Student: The target is the IS66 Orf2 like protein from Planctomycetia, or possibly one domain of it.

Target sequence: MIALTGSLRVFVCTQPADMRRSFDGLCGMAQNLMKQDPLSGHLFLFRNRNRDRLKILYWNNDGLVIWYKRLEQGTWQVPWRAPHFLIQML

Starting nanobody sequence: DVQLVESGGGLVQPGGSLRLSCAASESIASWDLLAWYRQGPGEQRELVAVIFSSGITNYADSVKGRFTISRDNAKNMVYLLMSNLRPEDTAVYYCNRLLGEPWGQGTQVTVSS

Tutor: All the structures and binding outcomes we discuss are computed predictions, not measurements.

Student: Numbering each chain sequentially, the binder's Ile56, in CDR2, only grazes target Tyr58. Is Ile56Met favourable or unfavourable for binding?

Tutor: Favourable, the predictions say. Met56 packs against target Val65, probably because its longer, flexible side chain reaches a nonpolar surface that isoleucine misses. This variant becomes the working design.

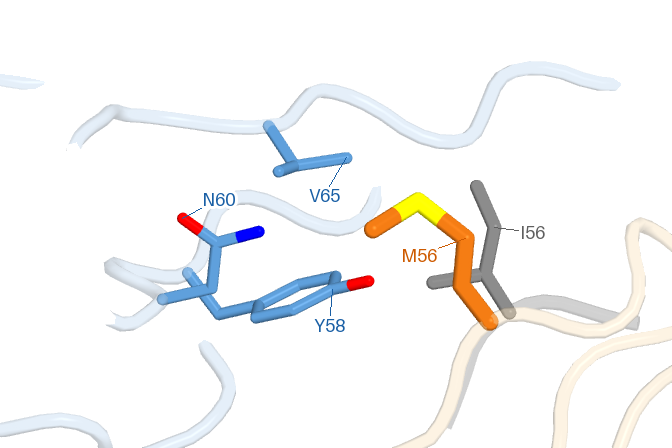
Ile56Met near target Tyr58, Asn60 and Val65, with the old side chain gray, the new one orange and target residues blue. Only one of the repeated predictions is pictured each time, with dashes for its possible hydrogen bonds; the discussion ignores those that don't recur across predictions.

Student: The binder's Asn58, also in CDR2, hydrogen-bonds to the backbone of target Gly41 and rests on target Tyr58. Suppose Asn58Pro were introduced. What would happen?

Tutor: Predicted binding improves. Pro58 gives up the hydrogen bond but packs against both Leu43 and Tyr58 of the target. A compact, rigid, nonpolar ring seems to suit this spot. We carry it forward.

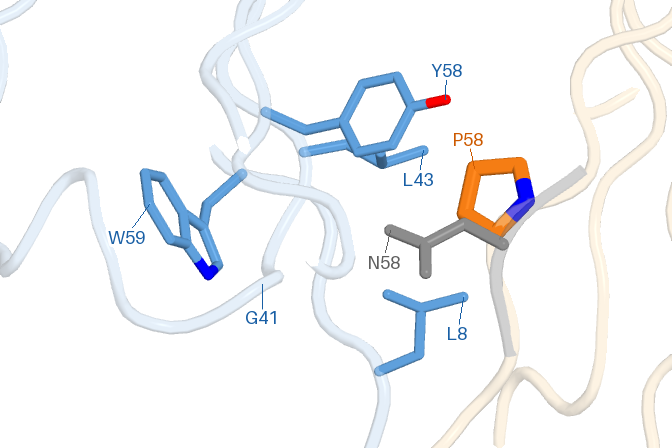
Asn58Pro near target Gly41, Leu43 and Tyr58.

Student: In CDR3, Leu98 touches target Val10, and Leu99 touches target Leu45 and Pro79. The binder's Tyr59 brushes target Leu8. How does a variant with Tyr59Ser, Leu98Phe and Leu99Tyr compare with the working design?

Tutor: It is predicted to bind more weakly. Phe98 adds target Leu43 and Tyr99 adds Val78, while Ser59 still brushes Leu8, but framework Arg45 loses target Leu86. The larger rings may disturb the fit, though no single change can be blamed.

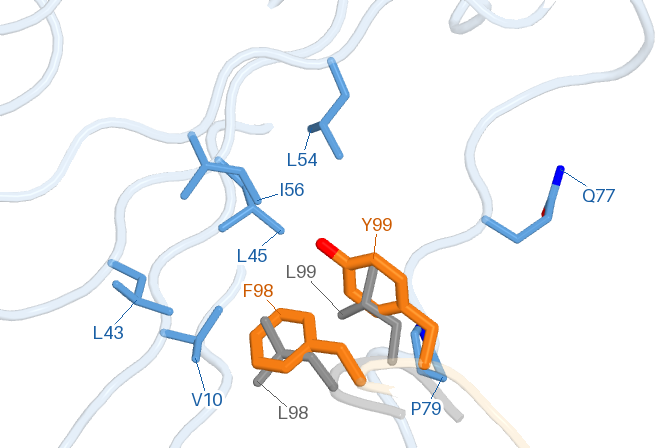
Leu99Tyr and Leu98Phe near target Val10, Leu43, Leu45 and Pro79.

Student: Take those same leucines, plus Pro58 on target Leu43 and Tyr58. Is the binder worse after Pro58Arg, Leu98Ile and Leu99Phe?

Tutor: Yes, its modelled binding is worse. Arg58 hydrogen-bonds to the target backbone at Gly41 and Trp59, and Phe99 gains Val78 and Ile87. However, position 58 leaves Leu43 and Ile98 leaves Val10, and those losses may outweigh the gains.

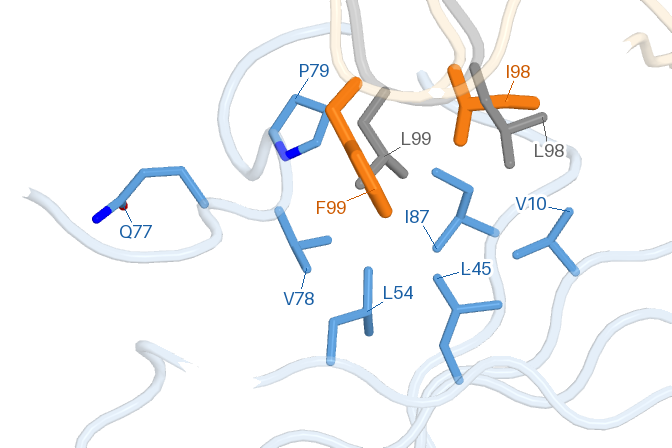
Leu99Phe and Leu98Ile near target Val10, Leu45, Val78, Pro79 and Ile87.

Student: The binder's Tyr59 and Glu101 lightly touch target Leu8 and Pro79 respectively, and Leu99 sits on Leu45 and Pro79. Would binding suffer with Tyr59Val, Leu99Ile and Glu101Ser?

Tutor: Yes, it is expected to suffer. Val59 still grazes Leu8, Ile99 keeps its partners and adds Val78, and Ser101 has no stable contact. So little is lost that the contacts don't explain the decline.

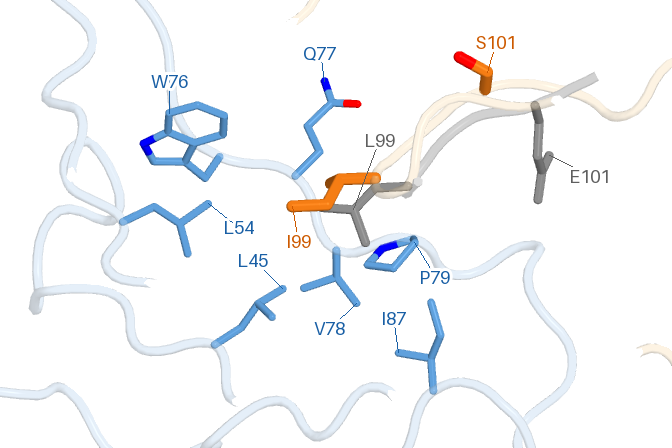
Leu99Ile and Glu101Ser near target Leu45, Val78 and Pro79.

Student: In CDR1, Asp32 packs on target Trp67 and forms a salt bridge with Lys69. Met56 now lies on target Tyr58 and Val65, and Leu98 on Val10. Does the binder attach better after Asp32Asn, Met56Thr and Leu98Tyr?

Tutor: No, it is predicted to attach far less well, and no reliable binding arrangement emerges. Asparagine lacks the charge for a salt bridge, threonine has less reach, and tyrosine adds bulk. Any of these could contribute.

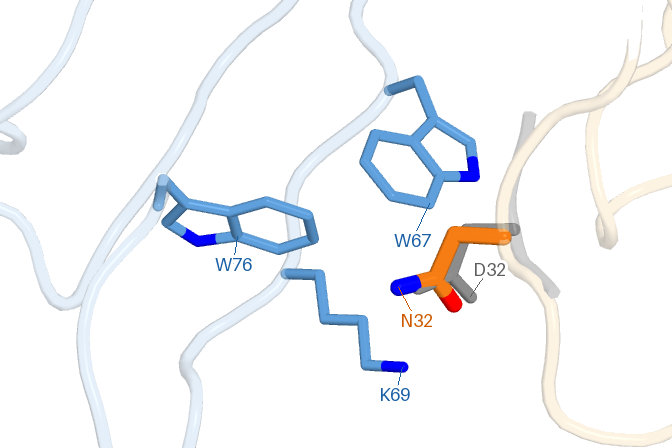
Asp32Asn near target Trp67, Lys69 and Trp76, with the variant laid onto the earlier design's pose.

Student: The binder's Leu33 touches target Ile56. Phe52 lies across target Leu43, Ile56, Tyr58 and Trp67, sharing Leu43 and Tyr58 with Pro58. Are Leu33Ile, Phe52Tyr and Pro58Gln together favourable?

Tutor: They are strongly unfavourable in the predictions. Ile33 trades Ile56 for Trp67, Tyr52 loses Leu43 and Ile56, and Gln58 keeps proline's partners. Binder Leu98 also slips off Val10, and Arg45 off Leu86. Added polar groups may sit poorly on this hydrophobic face.

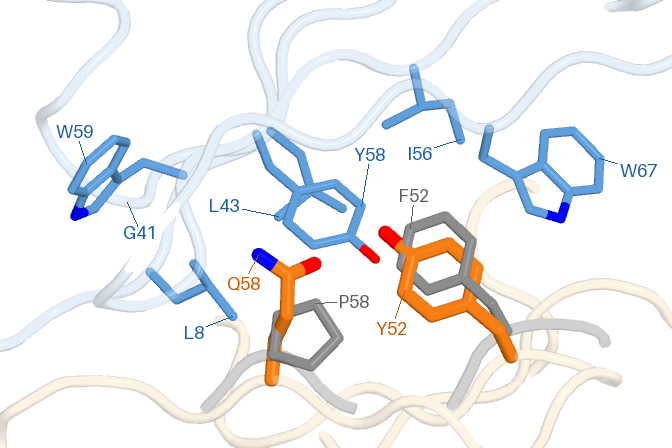
Phe52Tyr and Pro58Gln near target Leu43, Ile56, Tyr58 and Trp67.

Student: Suppose only Leu99Asp were introduced, where leucine meets target Leu45 and Pro79. What then?

Tutor: Predicted binding weakens. Asp99 retains Pro79 but loses Leu45. A short, charged side chain probably covers this oily patch poorly and is costly to pull out of water.

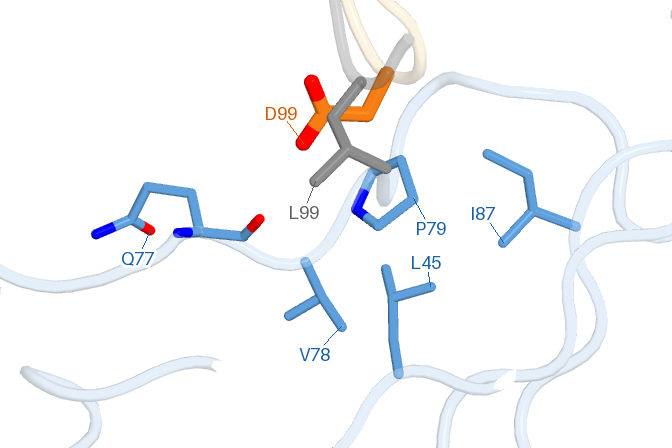
Leu99Asp near target Leu45, Pro79 and Ile87.

Student: Back to the binder's Leu33, against target Ile56. How does the Leu33Phe variant compare?

Tutor: It is expected to bind about as well as the working design. Phe33 keeps Ile56 and also reaches target Leu54, Trp67 and Trp76. There seems to be room for a ring, but the wider contact brings no clear benefit, so leucine stays.

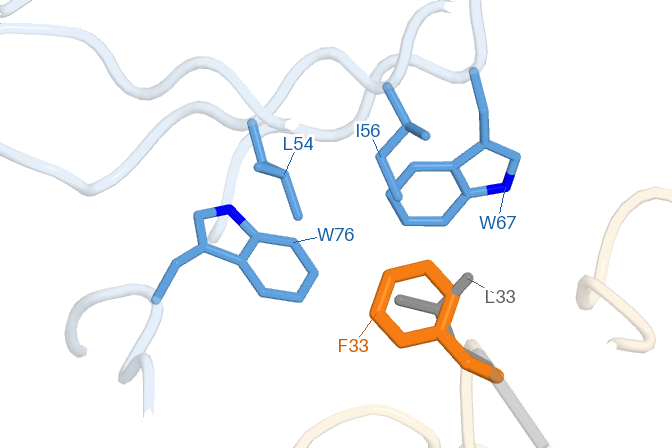
Leu33Phe near target Leu54, Ile56, Trp67 and Trp76.

Student: Thr57, in CDR2, makes no lasting contact with the target. Is the binder worse after Thr57Tyr?

Tutor: Yes, computed binding is worse. Tyr57 finds no steady partner either, while binder Leu33 gains target Trp67 and Trp103 gains Leu86. These contacts don't account for the drop.

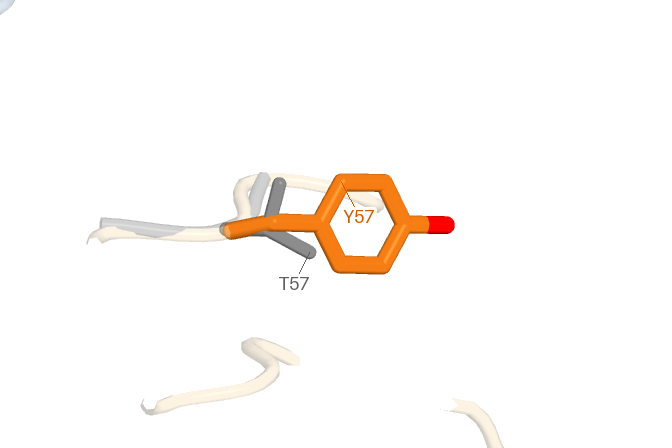
Thr57Tyr, with no target residue close enough to be drawn.

Student: The binder's Pro58 rests against target Leu43 and Tyr58. If Pro58Trp were made, would binding suffer?

Tutor: Yes, severely, according to the predictions, which settle on no dependable pose. Tryptophan is probably too bulky for the space proline fills.

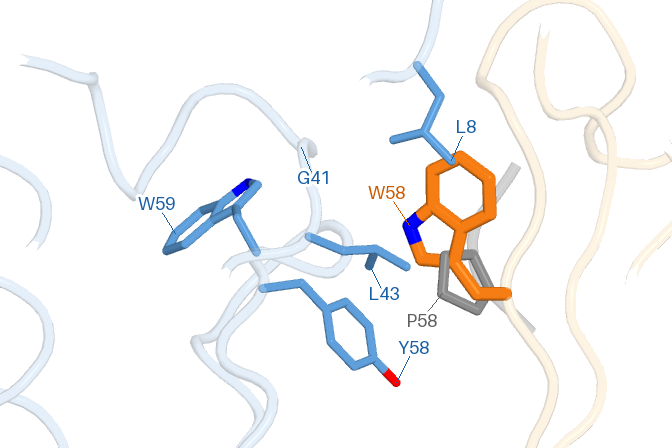
Pro58Trp near target Leu8, Gly41, Leu43 and Tyr58.

Student: Does the binder attach better with Pro58Tyr, at that same spot on Leu43 and Tyr58?

Tutor: No, modelled attachment is far poorer. The tyrosine keeps both partners, adds target Leu8 and Gly41, and hydrogen-bonds to the backbone of Gly41 and Trp59. But binder Arg45 loses target Leu86, Phe52 loses Ile56 and Ala60 loses Ser7. The ring seems to gain its contacts at the expense of the wider fit.

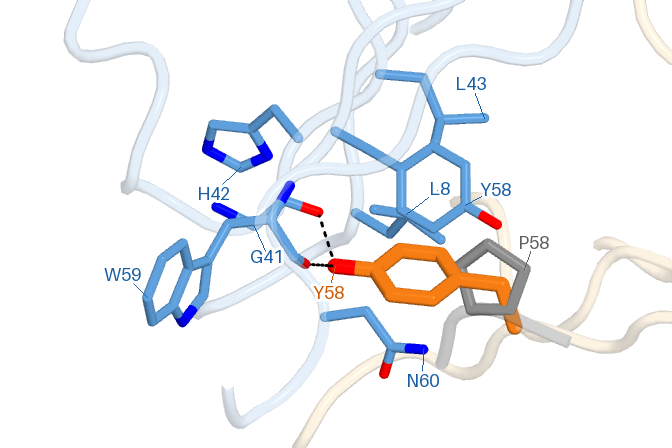
Pro58Tyr near target Leu8, Gly41, Leu43, Tyr58 and Trp59.

Student: And is Pro58Leu, facing those same two target residues, favourable or unfavourable?

Tutor: Unfavourable, as modelled. Leu58 still packs on Leu43 and Tyr58, but binder Phe52 loses target Ile56. Being nonpolar appears insufficient here, and proline's compact shape or backbone constraint may matter.

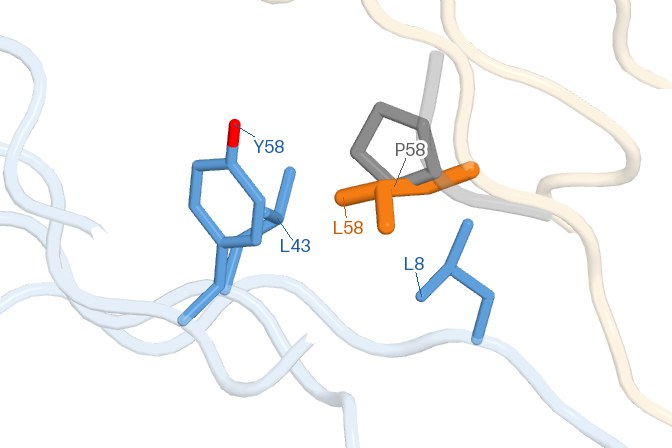
Pro58Leu near target Leu8, Leu43 and Tyr58.

Student: In CDR2, Phe52 covers target Leu43, Ile56, Tyr58 and Trp67, Ser54 skims Trp67, and Thr57 has no steady partner. What would Phe52Leu, Ser54Gly and Thr57Tyr do together?

Tutor: Predicted binding improves. Leu52 keeps all but Leu43, which binder Val50 picks up. Gly54 has no stable contact, and Tyr57 grazes target Tyr58. Binder Leu33 gains Trp67, and Ser53 forms a backbone hydrogen bond to it. Smaller residues at 52 and 54 may let the loop settle better, but no one change can be credited, and Thr57Tyr alone was unfavourable. All three enter the working design.

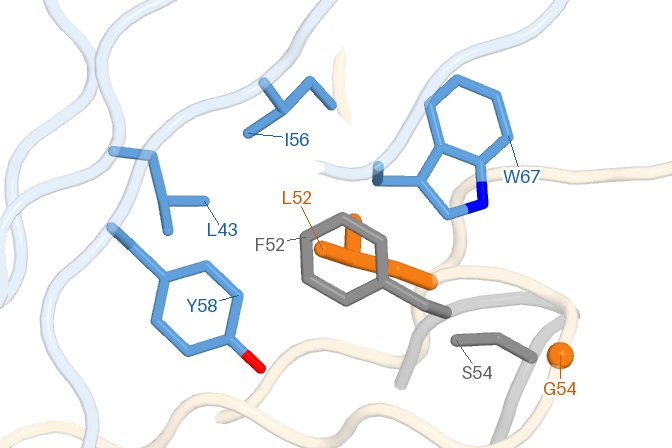
Phe52Leu and Ser54Gly near target Leu43, Ile56, Tyr58 and Trp67.

Student: Pro58 still touches target Leu43 and Tyr58. How does Pro58Leu compare in this new setting?

Tutor: It is predicted to bind more weakly than the working design. Leucine keeps both partners, but binder Val50 loses Leu43, and Ser62 loses its packing and side-chain hydrogen bond with target Gly6. Again, proline seems to support contacts beyond its own.

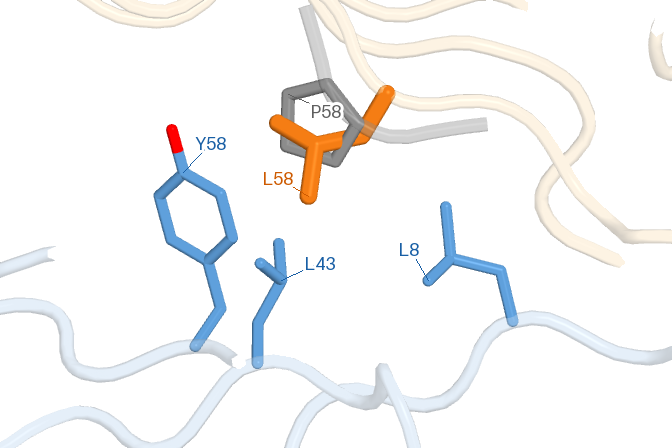
Pro58Leu near target Leu8, Leu43 and Tyr58.

Student: The binder's Asp32 pairs with target Lys69 and touches Trp67. Leu52 covers Ile56, Tyr58 and Trp67, and Leu99 meets Leu45 and Pro79. Is it a worse binder after Asp32Gln, Leu52Ile and Leu99His?

Tutor: Yes, much worse in the predictions, and it shifts on the target. Gln32 moves to Trp76 and hydrogen-bonds to the backbone of Thr75 and Gln77. Ile52 loses Tyr58, and His99 trades Leu45 for Phe85. Binder Leu33 and Tyr37 lose their packing too. Giving up the salt bridge and hydrophobic contacts together plausibly unseats it.

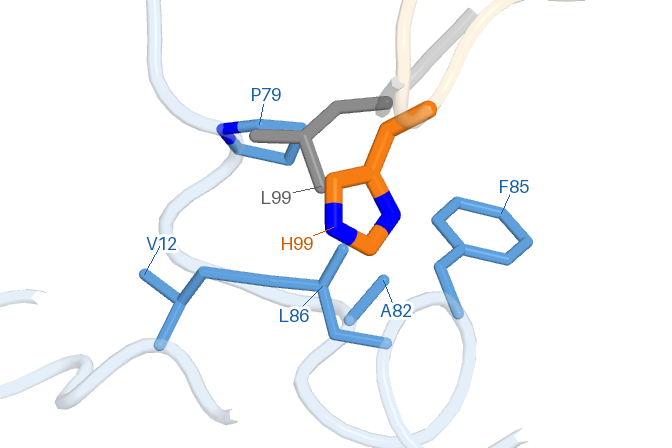
Leu99His near target Pro79, Phe85 and Leu86, with the old binder laid onto the new pose.

Student: The binder's Tyr57 brushes target Tyr58, Pro58 sits on Leu43 and Tyr58, and Leu99 on Leu45 and Pro79. Would Tyr57Thr, Pro58Leu and Leu99Thr hurt binding?

Tutor: Yes, a large loss is predicted. Thr57 has no steady contact, Leu58 keeps its partners, and Thr99 loses Leu45. Binder Leu33 also leaves target Ile56 and Trp67. Pro58Leu alone caused a milder decline, so the other changes probably add to it.

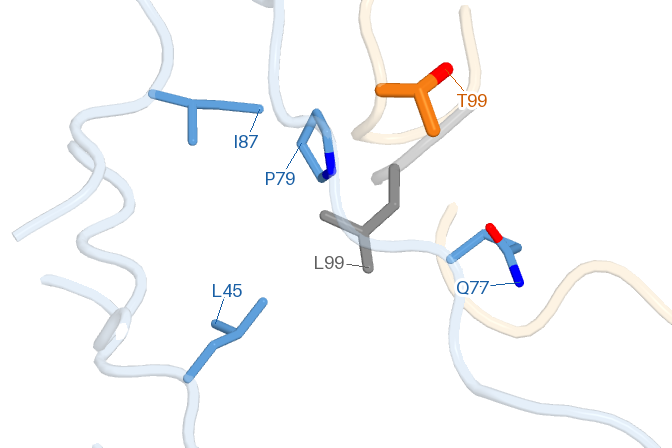
Leu99Thr near target Leu45, Pro79 and Ile87.

Student: The binder's Ser53 hydrogen-bonds to target Trp67 through both backbone and side chain. Leu98 touches Val10, and Leu99 touches Leu45 and Pro79. Does it attach better after Ser53Gly, Leu98Ile and Leu99Asn?

Tutor: No, it is expected to attach far less well. Gly53 only skims Trp67, although Leu52 gains a backbone hydrogen bond there. Ile98 keeps Val10, but Asn99 loses Leu45, and binder Tyr37 and Arg45 both leave target Leu86. Several parts of the interface seem to loosen at once.

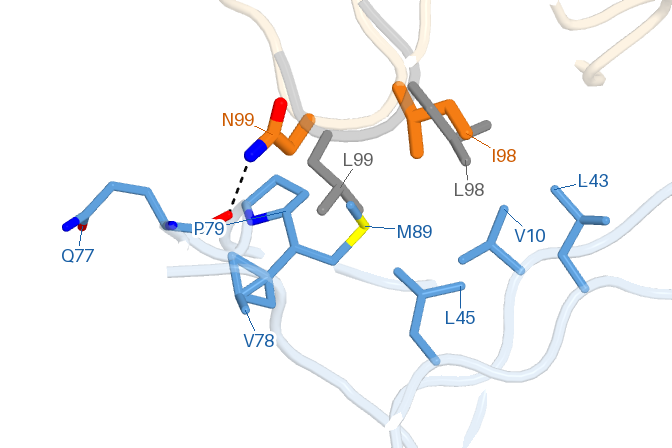
Leu99Asn and Leu98Ile near target Val10, Leu45 and Pro79.

Student: Given those hydrogen bonds from Ser53 to target Trp67, is Ser53Val alone favourable or unfavourable?

Tutor: It is predicted to be unfavourable. Val53 keeps the backbone hydrogen bond and packs on Trp67, but has no hydroxyl for the side-chain bond. Nonpolar contact apparently does not make up for it.

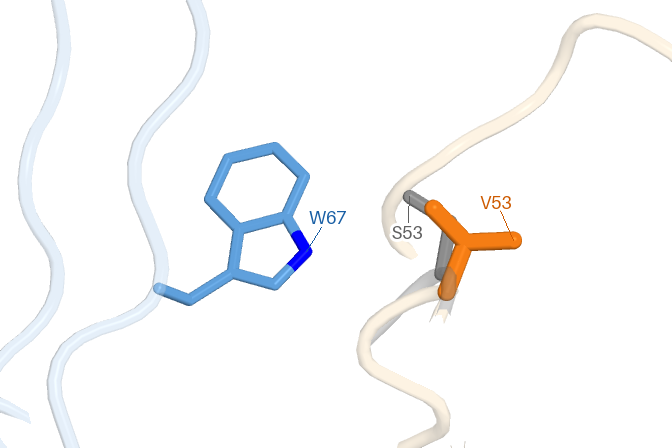
Ser53Val beside target Trp67.

Student: Which design is best overall?

Tutor: The working design carrying Phe52Leu, Ser54Gly, Ile56Met, Thr57Tyr and Asn58Pro, all in CDR2. Its predicted binding is far better than that of the starting nanobody, and its interface is modelled with confidence.

Final sequence: DVQLVESGGGLVQPGGSLRLSCAASESIASWDLLAWYRQGPGEQRELVAVILSGGMYPYADSVKGRFTISRDNAKNMVYLLMSNLRPEDTAVYYCNRLLGEPWGQGTQVTVSS

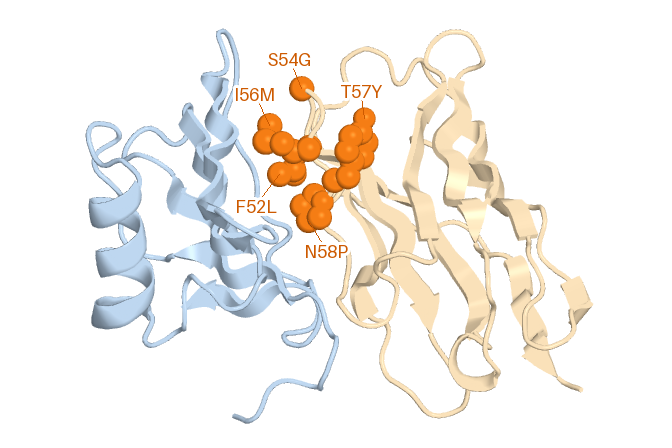
The whole final complex, with the target pale blue, the binder pale orange and the side chains that differ from the start as orange spheres.

Student: So what does this target want from a binder?

Tutor: The predictions favor well-fitted nonpolar side chains on its hydrophobic strands. In CDR2, that means Pro58 against target Leu43 and Tyr58, and Met56 reaching Val65 and Trp67. Leu52 covers target Ile56, Tyr58 and Trp67, though it is supported only together with Gly54 and Tyr57. Binder position 33 accepts leucine or phenylalanine. In CDR3, the favored design keeps Leu98 on target Val10 and Leu99 on Leu45 and Pro79.

They also favor keeping certain polar contacts: binder Ser53 with target Trp67, and probably Asp32 with Lys69, although Asp32 was never changed alone. The framework contributes too, with Tyr37 and Arg45 on target Leu86, and Asp61 and Ser62 hydrogen-bonded to Gly6.

The predictions argue against replacing the binder's Pro58, especially with a large aromatic residue, against short polar or charged residues at 99, and against losing the hydroxyl at 53. Extra contacts at one position are not enough: the favored changes leave the rest of the interface well seated.